Reading an antibody interface on an iron-molybdenum cofactor biosynthesis protein

The target is the dinitrogenase iron-molybdenum cofactor biosynthesis domain-containing protein, shown here in a form that may be a single domain of it.

Target sequence: MRKKIAVPVDESGILDGHFGHCKYFALLDVEKTTIVNEERVTPPPHEPGVLPKWLAENGVTDVLAGGMGHKAIQIFTYNNVNVFVGAPQLSASELAQGFLNDTIEFSANYCDH

Starting antibody Fv, whose residues carry the prefix H: or L: and are counted sequentially along each chain, while target residues carry no prefix: VH: QVQLKQSDAELVKPGASVKISCKASGYGYRRYYMHWVKQKPEQGLDWIGYILMFNGKTKYNEKFKDKVTLTADKSSSTASMHLNSLTSEDSAVYFCKRQFNFIDYWGQGTTLTVSS VL: DILMTQSHKFMSTSVGDRVSITCKASQDIENLVAWYQQKPGRSPKVLIYSAKFRHTGVPDRFTGSGSGTDFTLTISNVQSEDLTDYFCQQQYSLPLTFGVGTKLELK

Backbone model:
């Protein structure tokens, strides 16, 4: 299965815990379980609902984030983008590889009241 | 694309125990919740609880806490619900439901009949 | 526990009509409600999540609205296959709870 994984990152390429205010996104192209490309992109200005749609338009299939509110997850869901939260503070490639190898645990979703 | 296959209908005696299984296929991720829901004929739906497939963490509706145990085998993508000390009040259709983000998929249901 | 109330257990309609099914939560649940369709002998099927978002493959004639405590599922241009059961579910807090359902019948 082909995937495009998005990770919000800081200037050093490490996961930024602030999905809505990160400086960059790392976009990683995946074939089966192999990362075949990685690029860093600057998101558009941060406005409600803009980031999820923009990422979907860039072909993103999966987002790995530290945290994310249910309103953003609702928009990602509508655009057929899978969201995984609770990602540890690692580089985008380390996170993506751990995600693909099923070795990194992600936190419970918005429904955990 | 995602399919949930539940174990066959069960006819059991009061006081017995039963295990109902639910196997997910079609998509390989194990980072979803498997919920269980009870439906009696011509009645509403009762949420039983969930298990997080990746790590086996559970949450139970308090009204089922002493009746139900949820388990998961992530290597086979199979969740199981164990019901103990069965009575006629446990006769129902039981559904598993895979939930990830705001999307869910339901199993076909397993009819449990508890009869003396 | 959050009570989900569907005030009409039965509603009569005709093919081609517009019908609205309501659901009221016992407290503010933001937009965290889903709508399900269930045909006899079948499992539920999600139509709407988060009050207004259609699940993939759900026809445009199904629309959801509302927030807070009052929610509505509207079916425009009712089709014969739509004459079945509909219920809401809150996803705001555990235990998750369902409305008892509304059966849509032929007038």
């Amino acid at each position: 299965m082909r995937k495009k994984i998005a990770v919000p990152v800081d200037e050093s390429g490490i996961l930024d815990g602030h999905f809505g205010h990160c400086k960059y996104f790392a976009l990683l192209d995946v074939e089966k379980t192999t990362i075949v490309n990685e690029e860093r992109v600057t998101p558009p200005p941060h406005e409600p609902g803009v980031l999820p749609k923009w990422l979907a338009e860039n072909g993103v299939t999966d987002v790995l984030a530290g945290g994310m509110g249910h309103k953003a997850i609702q928009i990602f869901t509508y655009n057929n983008v899978n969201v995984f939260v609770g990602a540890p503070q690692l580089s985008a490639s380390e996170l993506a590889q751990g995600f693909l190898n099923d070795t990194i645990e992600f936190s419970a979703n918005y429904c955990d009241h | 694309q995602v399919q949930l296959k539940q174990s066959d209908a069960e006819l059991v005696k009061p006081g017995a125990s039963v295990k109902i299984s639910c196997k997910a296929s079609g998509y390989g991720y194990r980072r979803y919740y498997m919920h269980w829901v009870k439906q009696k004929p011509e009645q509403g739906l009762d949420w039983i609880g969930y298990i997080l497939m990746f790590n086996g963490k559970t949450k139970y509706n308090e009204k089922f806490k002493d009746k139900v145990t949820l388990t998961a085998d992530k290597s086979s993508s199979t969740a199981s619900m164990h019901l103990n000390s069965l009575t006629s009040e446990d006769s129902a259709v039981y559904f598993c439901k895979r939930q990830f983000n705001f999307i869910d998929y339901w199993g076909q249901g397993t009819t449990l009949t508890v009869s003396s | 526990d959050i009570l989900m109330t569907q005030s009409h257990k039965f509603m009569s309609t005709s093919v081609g009509d517009r019908v609205s099914i309501t659901c009221k939560a016992s407290q503010d649940i933001e937009n965290l409600v889903a709508w399900y369709q269930q045909k006899p002998g079948r499992s539920p099927k999600v139509l709407i999540y988060s009050a207004k978002f259609r699940h993939t493959g759900v026809p445009d004639r199904f629309t959801g609205s509302g927030s807070g405590t009052d929610f509505t599922l509207t079916i425009s241009n009712v089709q014969s296959e739509d004459l079945t059961d509909y219920f809401c579910q809150q996803q705001y807090s555990l235990p998750l709870t369902f409305g008892v359902g509304t059966k849509l019948e032929l007038k």

Every structure and every verdict on binding below is computed from a modelled interface, not measured.

1. The first mutant is H:R31Y/L:Y49W. In the starting design, H:Arg31, in CDR-H1, lies against Phe84 and Phe106, forms a salt bridge with Asp102 and hydrogen-bonds to the backbone of Ile104. L:Tyr49, a light-chain framework residue, touches Thr77 and hydrogen-bonds to the backbone of Tyr78. Were the binder to take on both mutations, the predicted result would be an improvement in binding, and the pair enters the reference. H:Tyr31 now contacts Phe106 and hydrogen-bonds to its backbone, while L:Trp49 reaches Gln74, Thr77 and Tyr78. H:Asn101 loses its contact with Val83. Aromatic surface probably suits both places, enough to offset the lost salt bridge, but the two mutations are not separated.

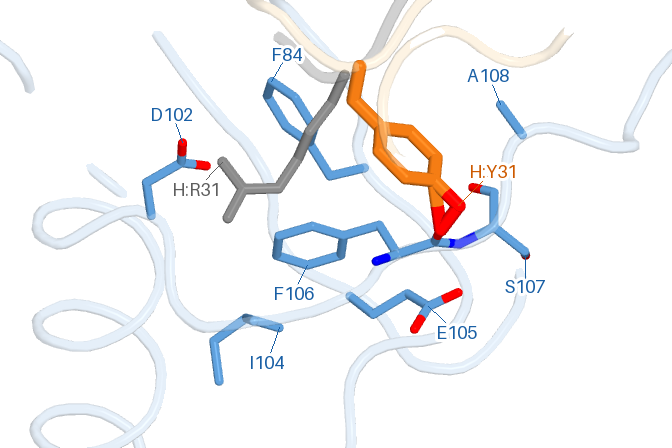
Close-up of H:R31Y, with the old side chain in gray, the new one in orange and target residues, among them Phe84, Asp102 and Phe106, in blue. The close-ups each come from a single predicted structure, whose polar contacts are dashed; only those that persist from model to model count as bonds in the text.

2. The next mutant is L:L32F. L:Leu32, in CDR-L1, rests against His70 in the reference. In silico, L:F32 should lower affinity for the target, and the reference stands. The new ring touches His70, Cys111 and His113, and small gains appear elsewhere: H:Tyr29 meets Lys3, H:Tyr31 meets Phe99, and L:Tyr92 and His113 are joined backbone to backbone. The contacts therefore do not explain the loss; the larger side chain may simply fit less comfortably.

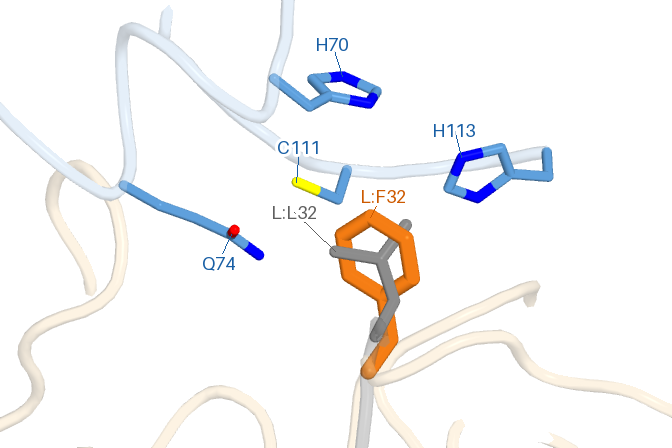
Close-up of L:L32F, with His70, Gln74, Cys111 and His113 of the target.

3. The same position is now cut back, with L:L32A. The reference residue is again L:Leu32, against His70. L:L32A is likely, relative to the reference, to be strongly detrimental to binding the target, so leucine stays. L:Ala32 keeps no lasting contact with the target, and H:Asn101 loses its hydrogen bond to the backbone of Val83. Alanine is probably too short to replace the nonpolar contact with His70.

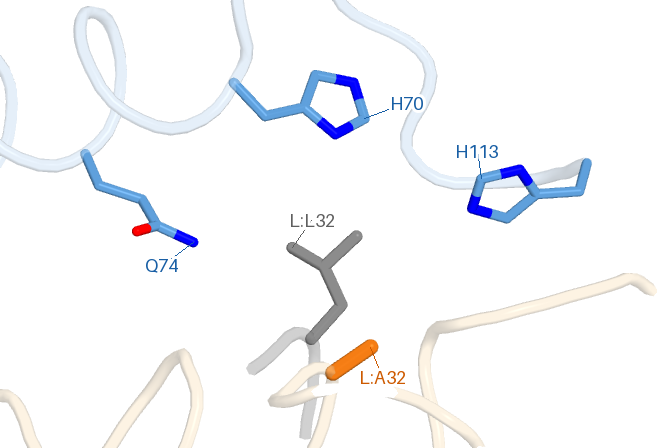
Close-up of L:L32A, with His70, Gln74 and His113 of the target.

4. This mutant is H:F102W/L:L32F. H:Phe102, near the tip of CDR-H3, sits against Ile73, Gln74 and Thr77, and L:Leu32 against His70. Once both mutations are introduced, the interaction between binder and target is predicted to weaken greatly, and neither is kept. The modelled complex is too uncertain for the new contacts to be read. Two enlargements at once may overfill the interface, but how much each contributes cannot be told.

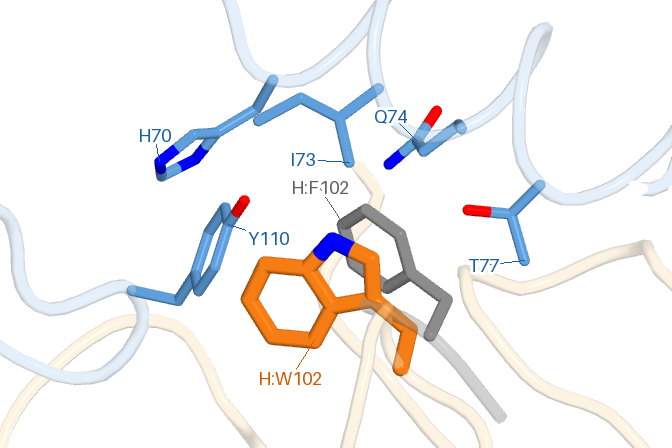
Close-up of H:F102W, with Ile73, Gln74, Thr77 and nearby target residues.

5. The mutation here is H:R30S. H:Arg30, in CDR-H1, forms a salt bridge with Asp102. Were the binder to take on serine, the predicted result would be an improvement in binding, and H:Ser30 joins the reference. Asp102 is still engaged, now by hydrogen bonds from both the backbone and the side chain of H:Ser30. Neighboring H:Tyr29 comes to lie against Lys3, Leu100 and Asp102, although H:Tyr33 leaves Ala108. A small polar residue probably satisfies the acid while leaving more room for the tyrosine.

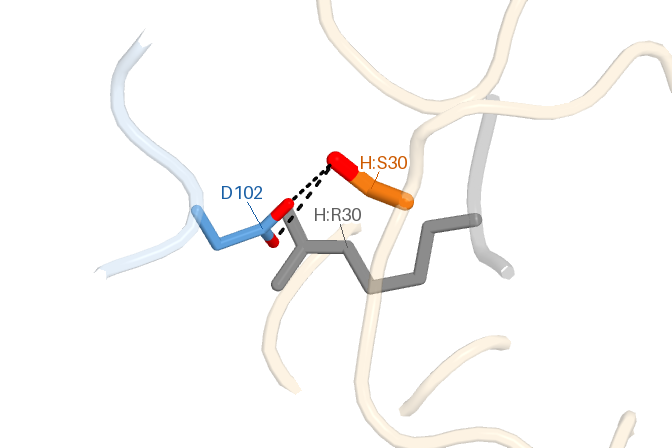
Close-up of H:R30S beside Asp102 of the target.

6. The mutant is H:Y31Q/H:F100S. In the reference, H:Tyr31 lies against Phe84, Phe99, Asp102 and Phe106 and hydrogen-bonds to the backbones of Phe99 and Thr103. H:Phe100, in CDR-H3, covers Asn82 and Phe84. In silico, the pair should greatly lower affinity for the target, and the reference is unchanged. No dependable placement emerges, so new contacts cannot be described. Both mutations replace aromatic surface with polar groups beside the target's phenylalanines, a likely cause, though the two effects are not separated.

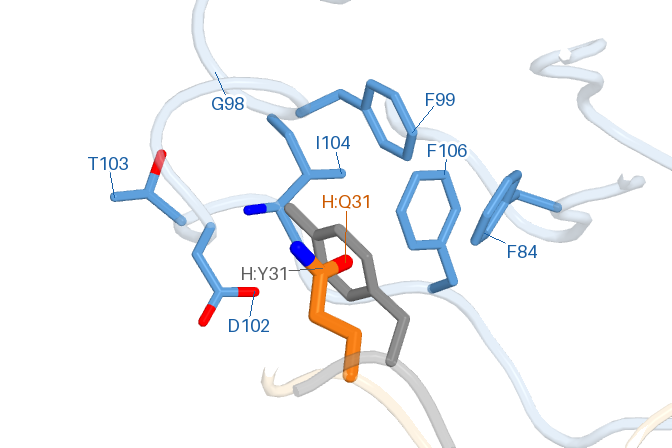
Close-up of H:Y31Q laid onto the earlier design's pose, with Phe84, Phe99, Asp102 and Phe106 among the target residues.

7. The mutation is H:Y50R. H:Tyr50, in CDR-H2, hydrogen-bonds to Asp112. H:Y50R is likely, relative to the reference, to be strongly detrimental to binding the target, so tyrosine remains. Despite its positive charge, H:Arg50 forms no salt bridge with Asp112 and only grazes it and Cys111. H:Tyr31 also shifts, leaving Phe99 and Asp102 for Glu105 and the backbone of Phe106. Losing the tyrosine's hydrogen bond probably matters, as may the disturbance at H:Tyr31.

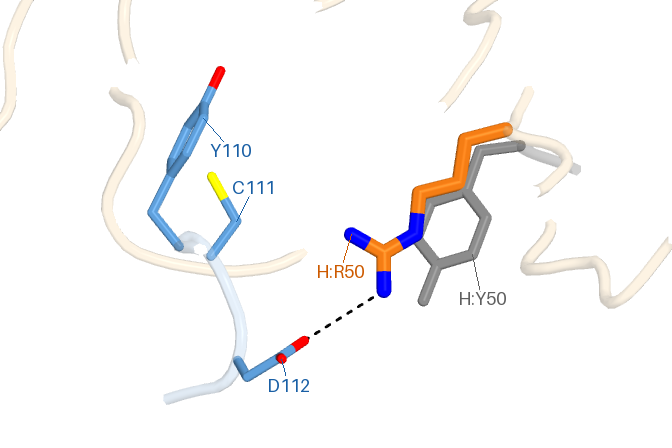
Close-up of H:Y50R, with Tyr110, Cys111 and Asp112 of the target.

8. This mutant is H:F54S/L:Y92K. H:Phe54, in CDR-H2, lies against Thr103, Ile104 and Glu105. L:Tyr92, in CDR-L3, touches His113 and hydrogen-bonds to it through its own backbone. Once both mutations are introduced, the interaction between binder and target is predicted to weaken, and the reference holds. The whole pose shifts. H:Ser54 has no lasting contact, L:Lys92 is left with a backbone-to-backbone hydrogen bond to Cys111, and H:Ser30 loses its backbone bond to Asp102. Serine is probably too small to cover what phenylalanine covered, but the share of each mutation is unknown.

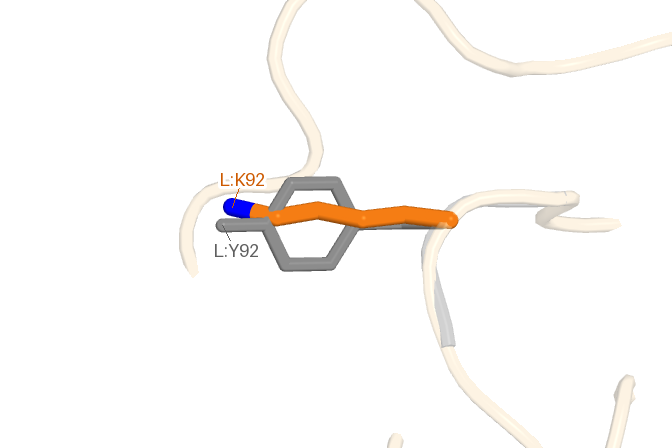
Close-up of L:Y92K with the old binder laid onto the new pose, where no target residue is near enough to be drawn.

9. The mutant is H:F102W/L:Y92P. H:Phe102 now touches Tyr110 as well as Ile73, Gln74 and Thr77; L:Tyr92 contacts His113 as before. Were the binder to take on both mutations, the predicted result would be a loss of binding, and neither is carried forward. H:Trp102 keeps Ile73 and Gln74 but gives up Thr77 and Tyr110, while L:Pro92 makes only glancing contact with Cys111 and His113. The bulkier tryptophan probably settles less well among these residues, and proline cannot offer a backbone N–H. The pair does not show which matters more.

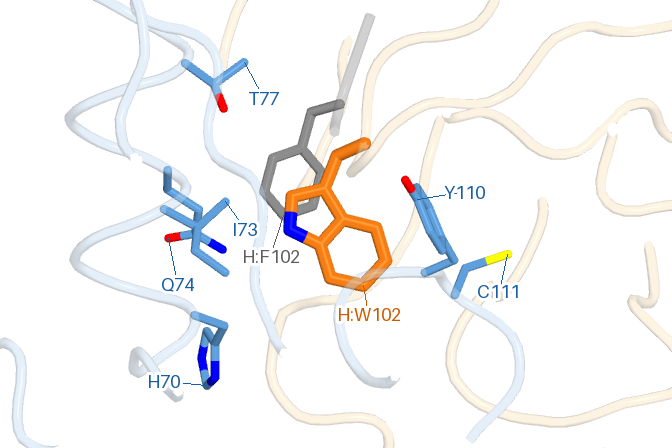
Close-up of H:F102W, with Ile73, Gln74, Thr77 and Tyr110 among the target residues.

10. The mutation is L:S50N. L:Ser50, in CDR-L2, both touches and hydrogen-bonds to Gln74. In silico, asparagine should lower affinity for the target, and serine is retained. L:Asn50 keeps the hydrogen bond but not the close contact. L:Phe53 moves against Gln74, and L:Glu30 loses its hydrogen bond to His70. Asparagine is also polar, so its greater size is the likelier source of the trouble.

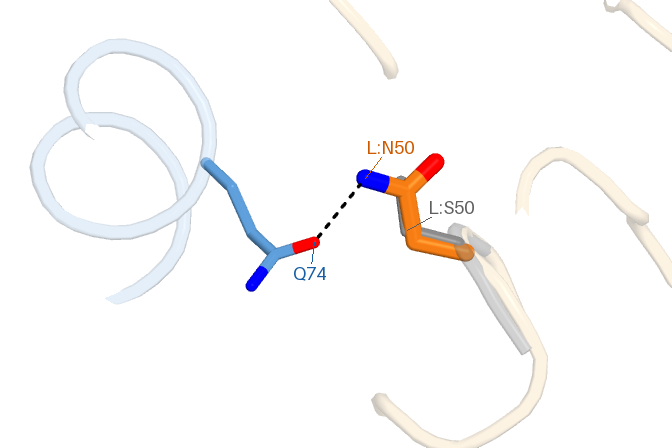
Close-up of L:S50N beside Gln74 of the target.

11. The mutation is H:F102Y, with H:Phe102 again set among Ile73, Gln74, Thr77 and Tyr110. H:F102Y is likely, relative to the reference, to be neutral for binding the target, and phenylalanine stays in the reference. H:Tyr102 touches the same four residues, and H:Tyr50 gains a hydrogen bond to Asn109. The aromatic ring is preserved and the added hydroxyl finds no partner on the target, which probably explains the even result.

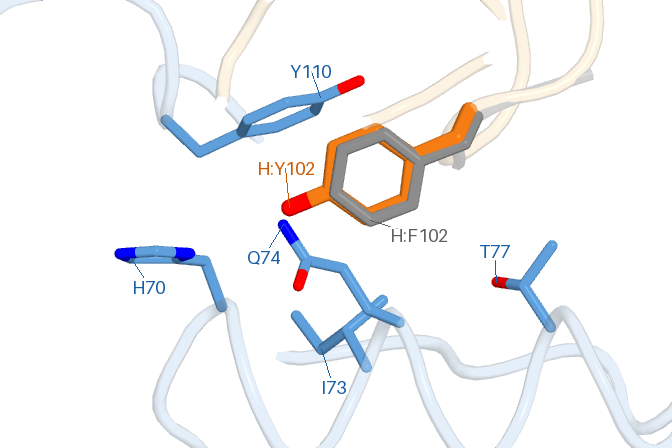
Close-up of H:F102Y, with Ile73, Gln74, Thr77 and Tyr110 among the target residues.

12. The mutation is H:F100L. H:Phe100 covers Asn82 and Phe84. Once leucine is introduced, the interaction between binder and target is predicted to strengthen, and H:Leu100 enters the reference. It touches the same two residues, and H:Asn101 regains its contact with Val83. Leucine probably keeps the nonpolar cover with a less bulky side chain, easing its neighbor into place.

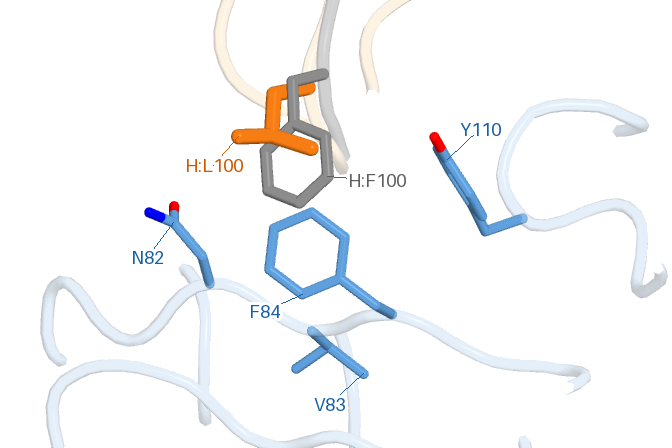
Close-up of H:F100L, with Asn82, Val83, Phe84 and Tyr110 of the target.

13. The mutation is L:L94K. L:Leu94, in CDR-L3, has no lasting contact with the target. Were the binder to take on lysine, the predicted result would be a large loss of binding, and leucine stays. L:Lys94 does gain a hydrogen bond to the backbone of Cys111. Across the interface, however, H:Tyr31 leaves Phe99 for Glu105 and the backbone of Phe106, and H:Tyr29 leaves Asp102. Those losses may contribute, but the contacts do not show why a change at L:94 should cause them.

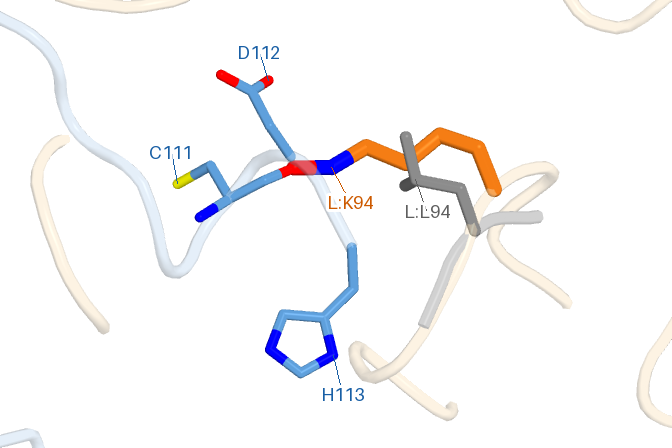
Close-up of L:L94K, with Cys111, Asp112 and His113 of the target.

14. The mutant is H:S30R/L:W49Y, which restores two starting residues. H:Ser30 hydrogen-bonds to Asp102 through backbone and side chain; L:Trp49 covers Gln74, Thr77 and Tyr78. In silico, the pair should greatly lower affinity for the target, and the reference is kept. H:Arg30 recovers its salt bridge with Asp102, but H:Lys74 loses its hydrogen bond to that residue's backbone. L:Tyr49 regains its bond to the backbone of Tyr78 and gives up Gln74. Two positive side chains may compete around Asp102, and the light chain loses aromatic cover; the contributions are not separated.

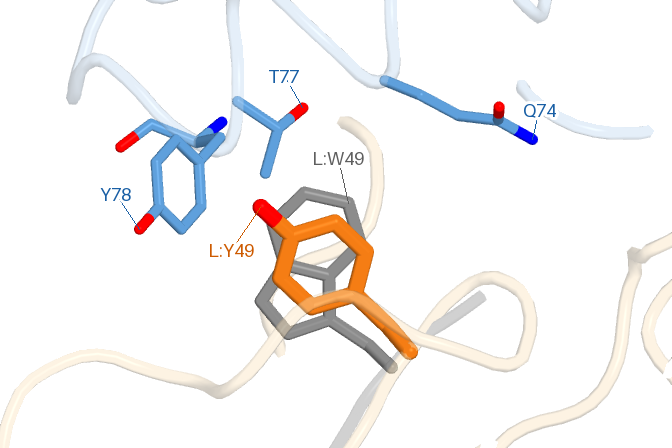
Close-up of L:W49Y, with Gln74, Thr77 and Tyr78 of the target.

15. The mutant is H:Y31F/L:L32W. H:Tyr31 lies against Phe84, Phe99, Asp102 and Phe106 and hydrogen-bonds to the backbones of Phe99, Thr103 and Ile104. L:Leu32 lightly touches His70, Gln74 and His113. The pair is likely, relative to the reference, to be strongly detrimental to binding the target, and neither mutation is kept. H:Phe31 retains Phe84 and Phe106, adds Ser107 and loses all three hydrogen bonds, as phenylalanine has no hydroxyl. L:Trp32 sits against His70 and His113, while L:Asn31 loses its bond to Gln74. The missing hydroxyl is a probable factor, but the tryptophan may share the blame.

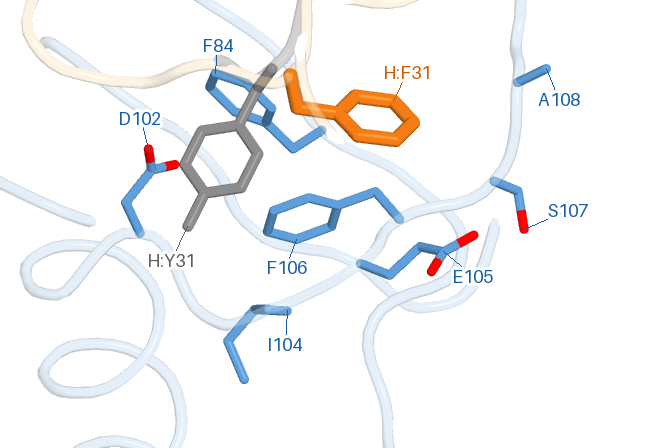
Close-up of H:Y31F, with Phe84, Asp102, Ile104 and Phe106 among the target residues.

The overall best is the mutant from paragraph 12, which differs from the starting design by H:R30S/H:R31Y/H:F100L/L:Y49W and is predicted to bind far better than it.

Final design: VH: QVQLKQSDAELVKPGASVKISCKASGYGYSYYYMHWVKQKPEQGLDWIGYILMFNGKTKYNEKFKDKVTLTADKSSSTASMHLNSLTSEDSAVYFCKRQLNFIDYWGQGTTLTVSS VL: DILMTQSHKFMSTSVGDRVSITCKASQDIENLVAWYQQKPGRSPKVLIWSAKFRHTGVPDRFTGSGSGTDFTLTISNVQSEDLTDYFCQQQYSLPLTFGVGTKLELK

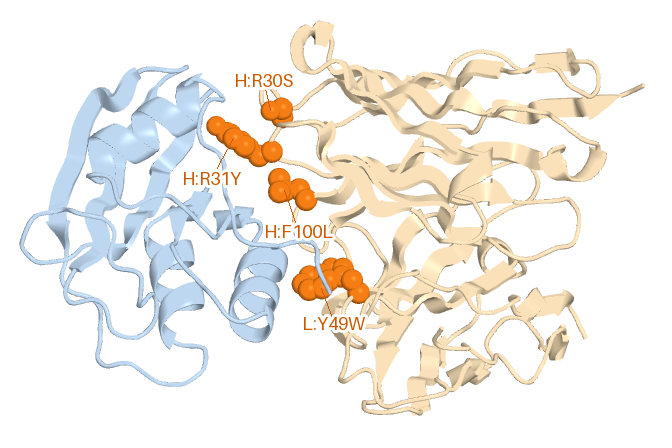
The whole final complex, with the target in pale blue, the binder in pale orange and the four changed side chains as orange spheres.

What this target wants from a binder

The predictions favor a heavy chain that meets the segment from Phe99 to Phe106 with aromatic and small polar side chains. At H:31, tyrosine combines ring contact with hydrogen bonds to the target's backbone; glutamine and phenylalanine both fared much worse, though each came with a second mutation. At H:30, serine is favored over arginine: a salt bridge to Asp102 is not automatically worth more than well-placed hydrogen bonds. H:Tyr50 is best left to bond with Asp112, and H:Phe54 appears useful against Thr103 to Glu105, though it was tested only as part of a pair.

In CDR-H3, H:100 wants a nonpolar side chain over Asn82 and Phe84, with leucine predicted to beat phenylalanine. H:102 wants a phenylalanine-sized ring beside Ile73, Gln74 and Thr77; tyrosine serves equally well, while tryptophan appeared only in losing pairs.

On the light chain, L:32 favors leucine: alanine is too small, phenylalanine does worse despite touching more, and tryptophan failed in company. Serine suits L:50 beside Gln74. Tryptophan at L:49 looks favorable, but it was never tested alone. L:Tyr92 is best kept, with the same reservation, and lysine should be avoided at L:94.

The broader lesson is that a longer list of contacts, or a new charge near an acid, does not guarantee a better predicted binder. Size and fit deserve equal weight.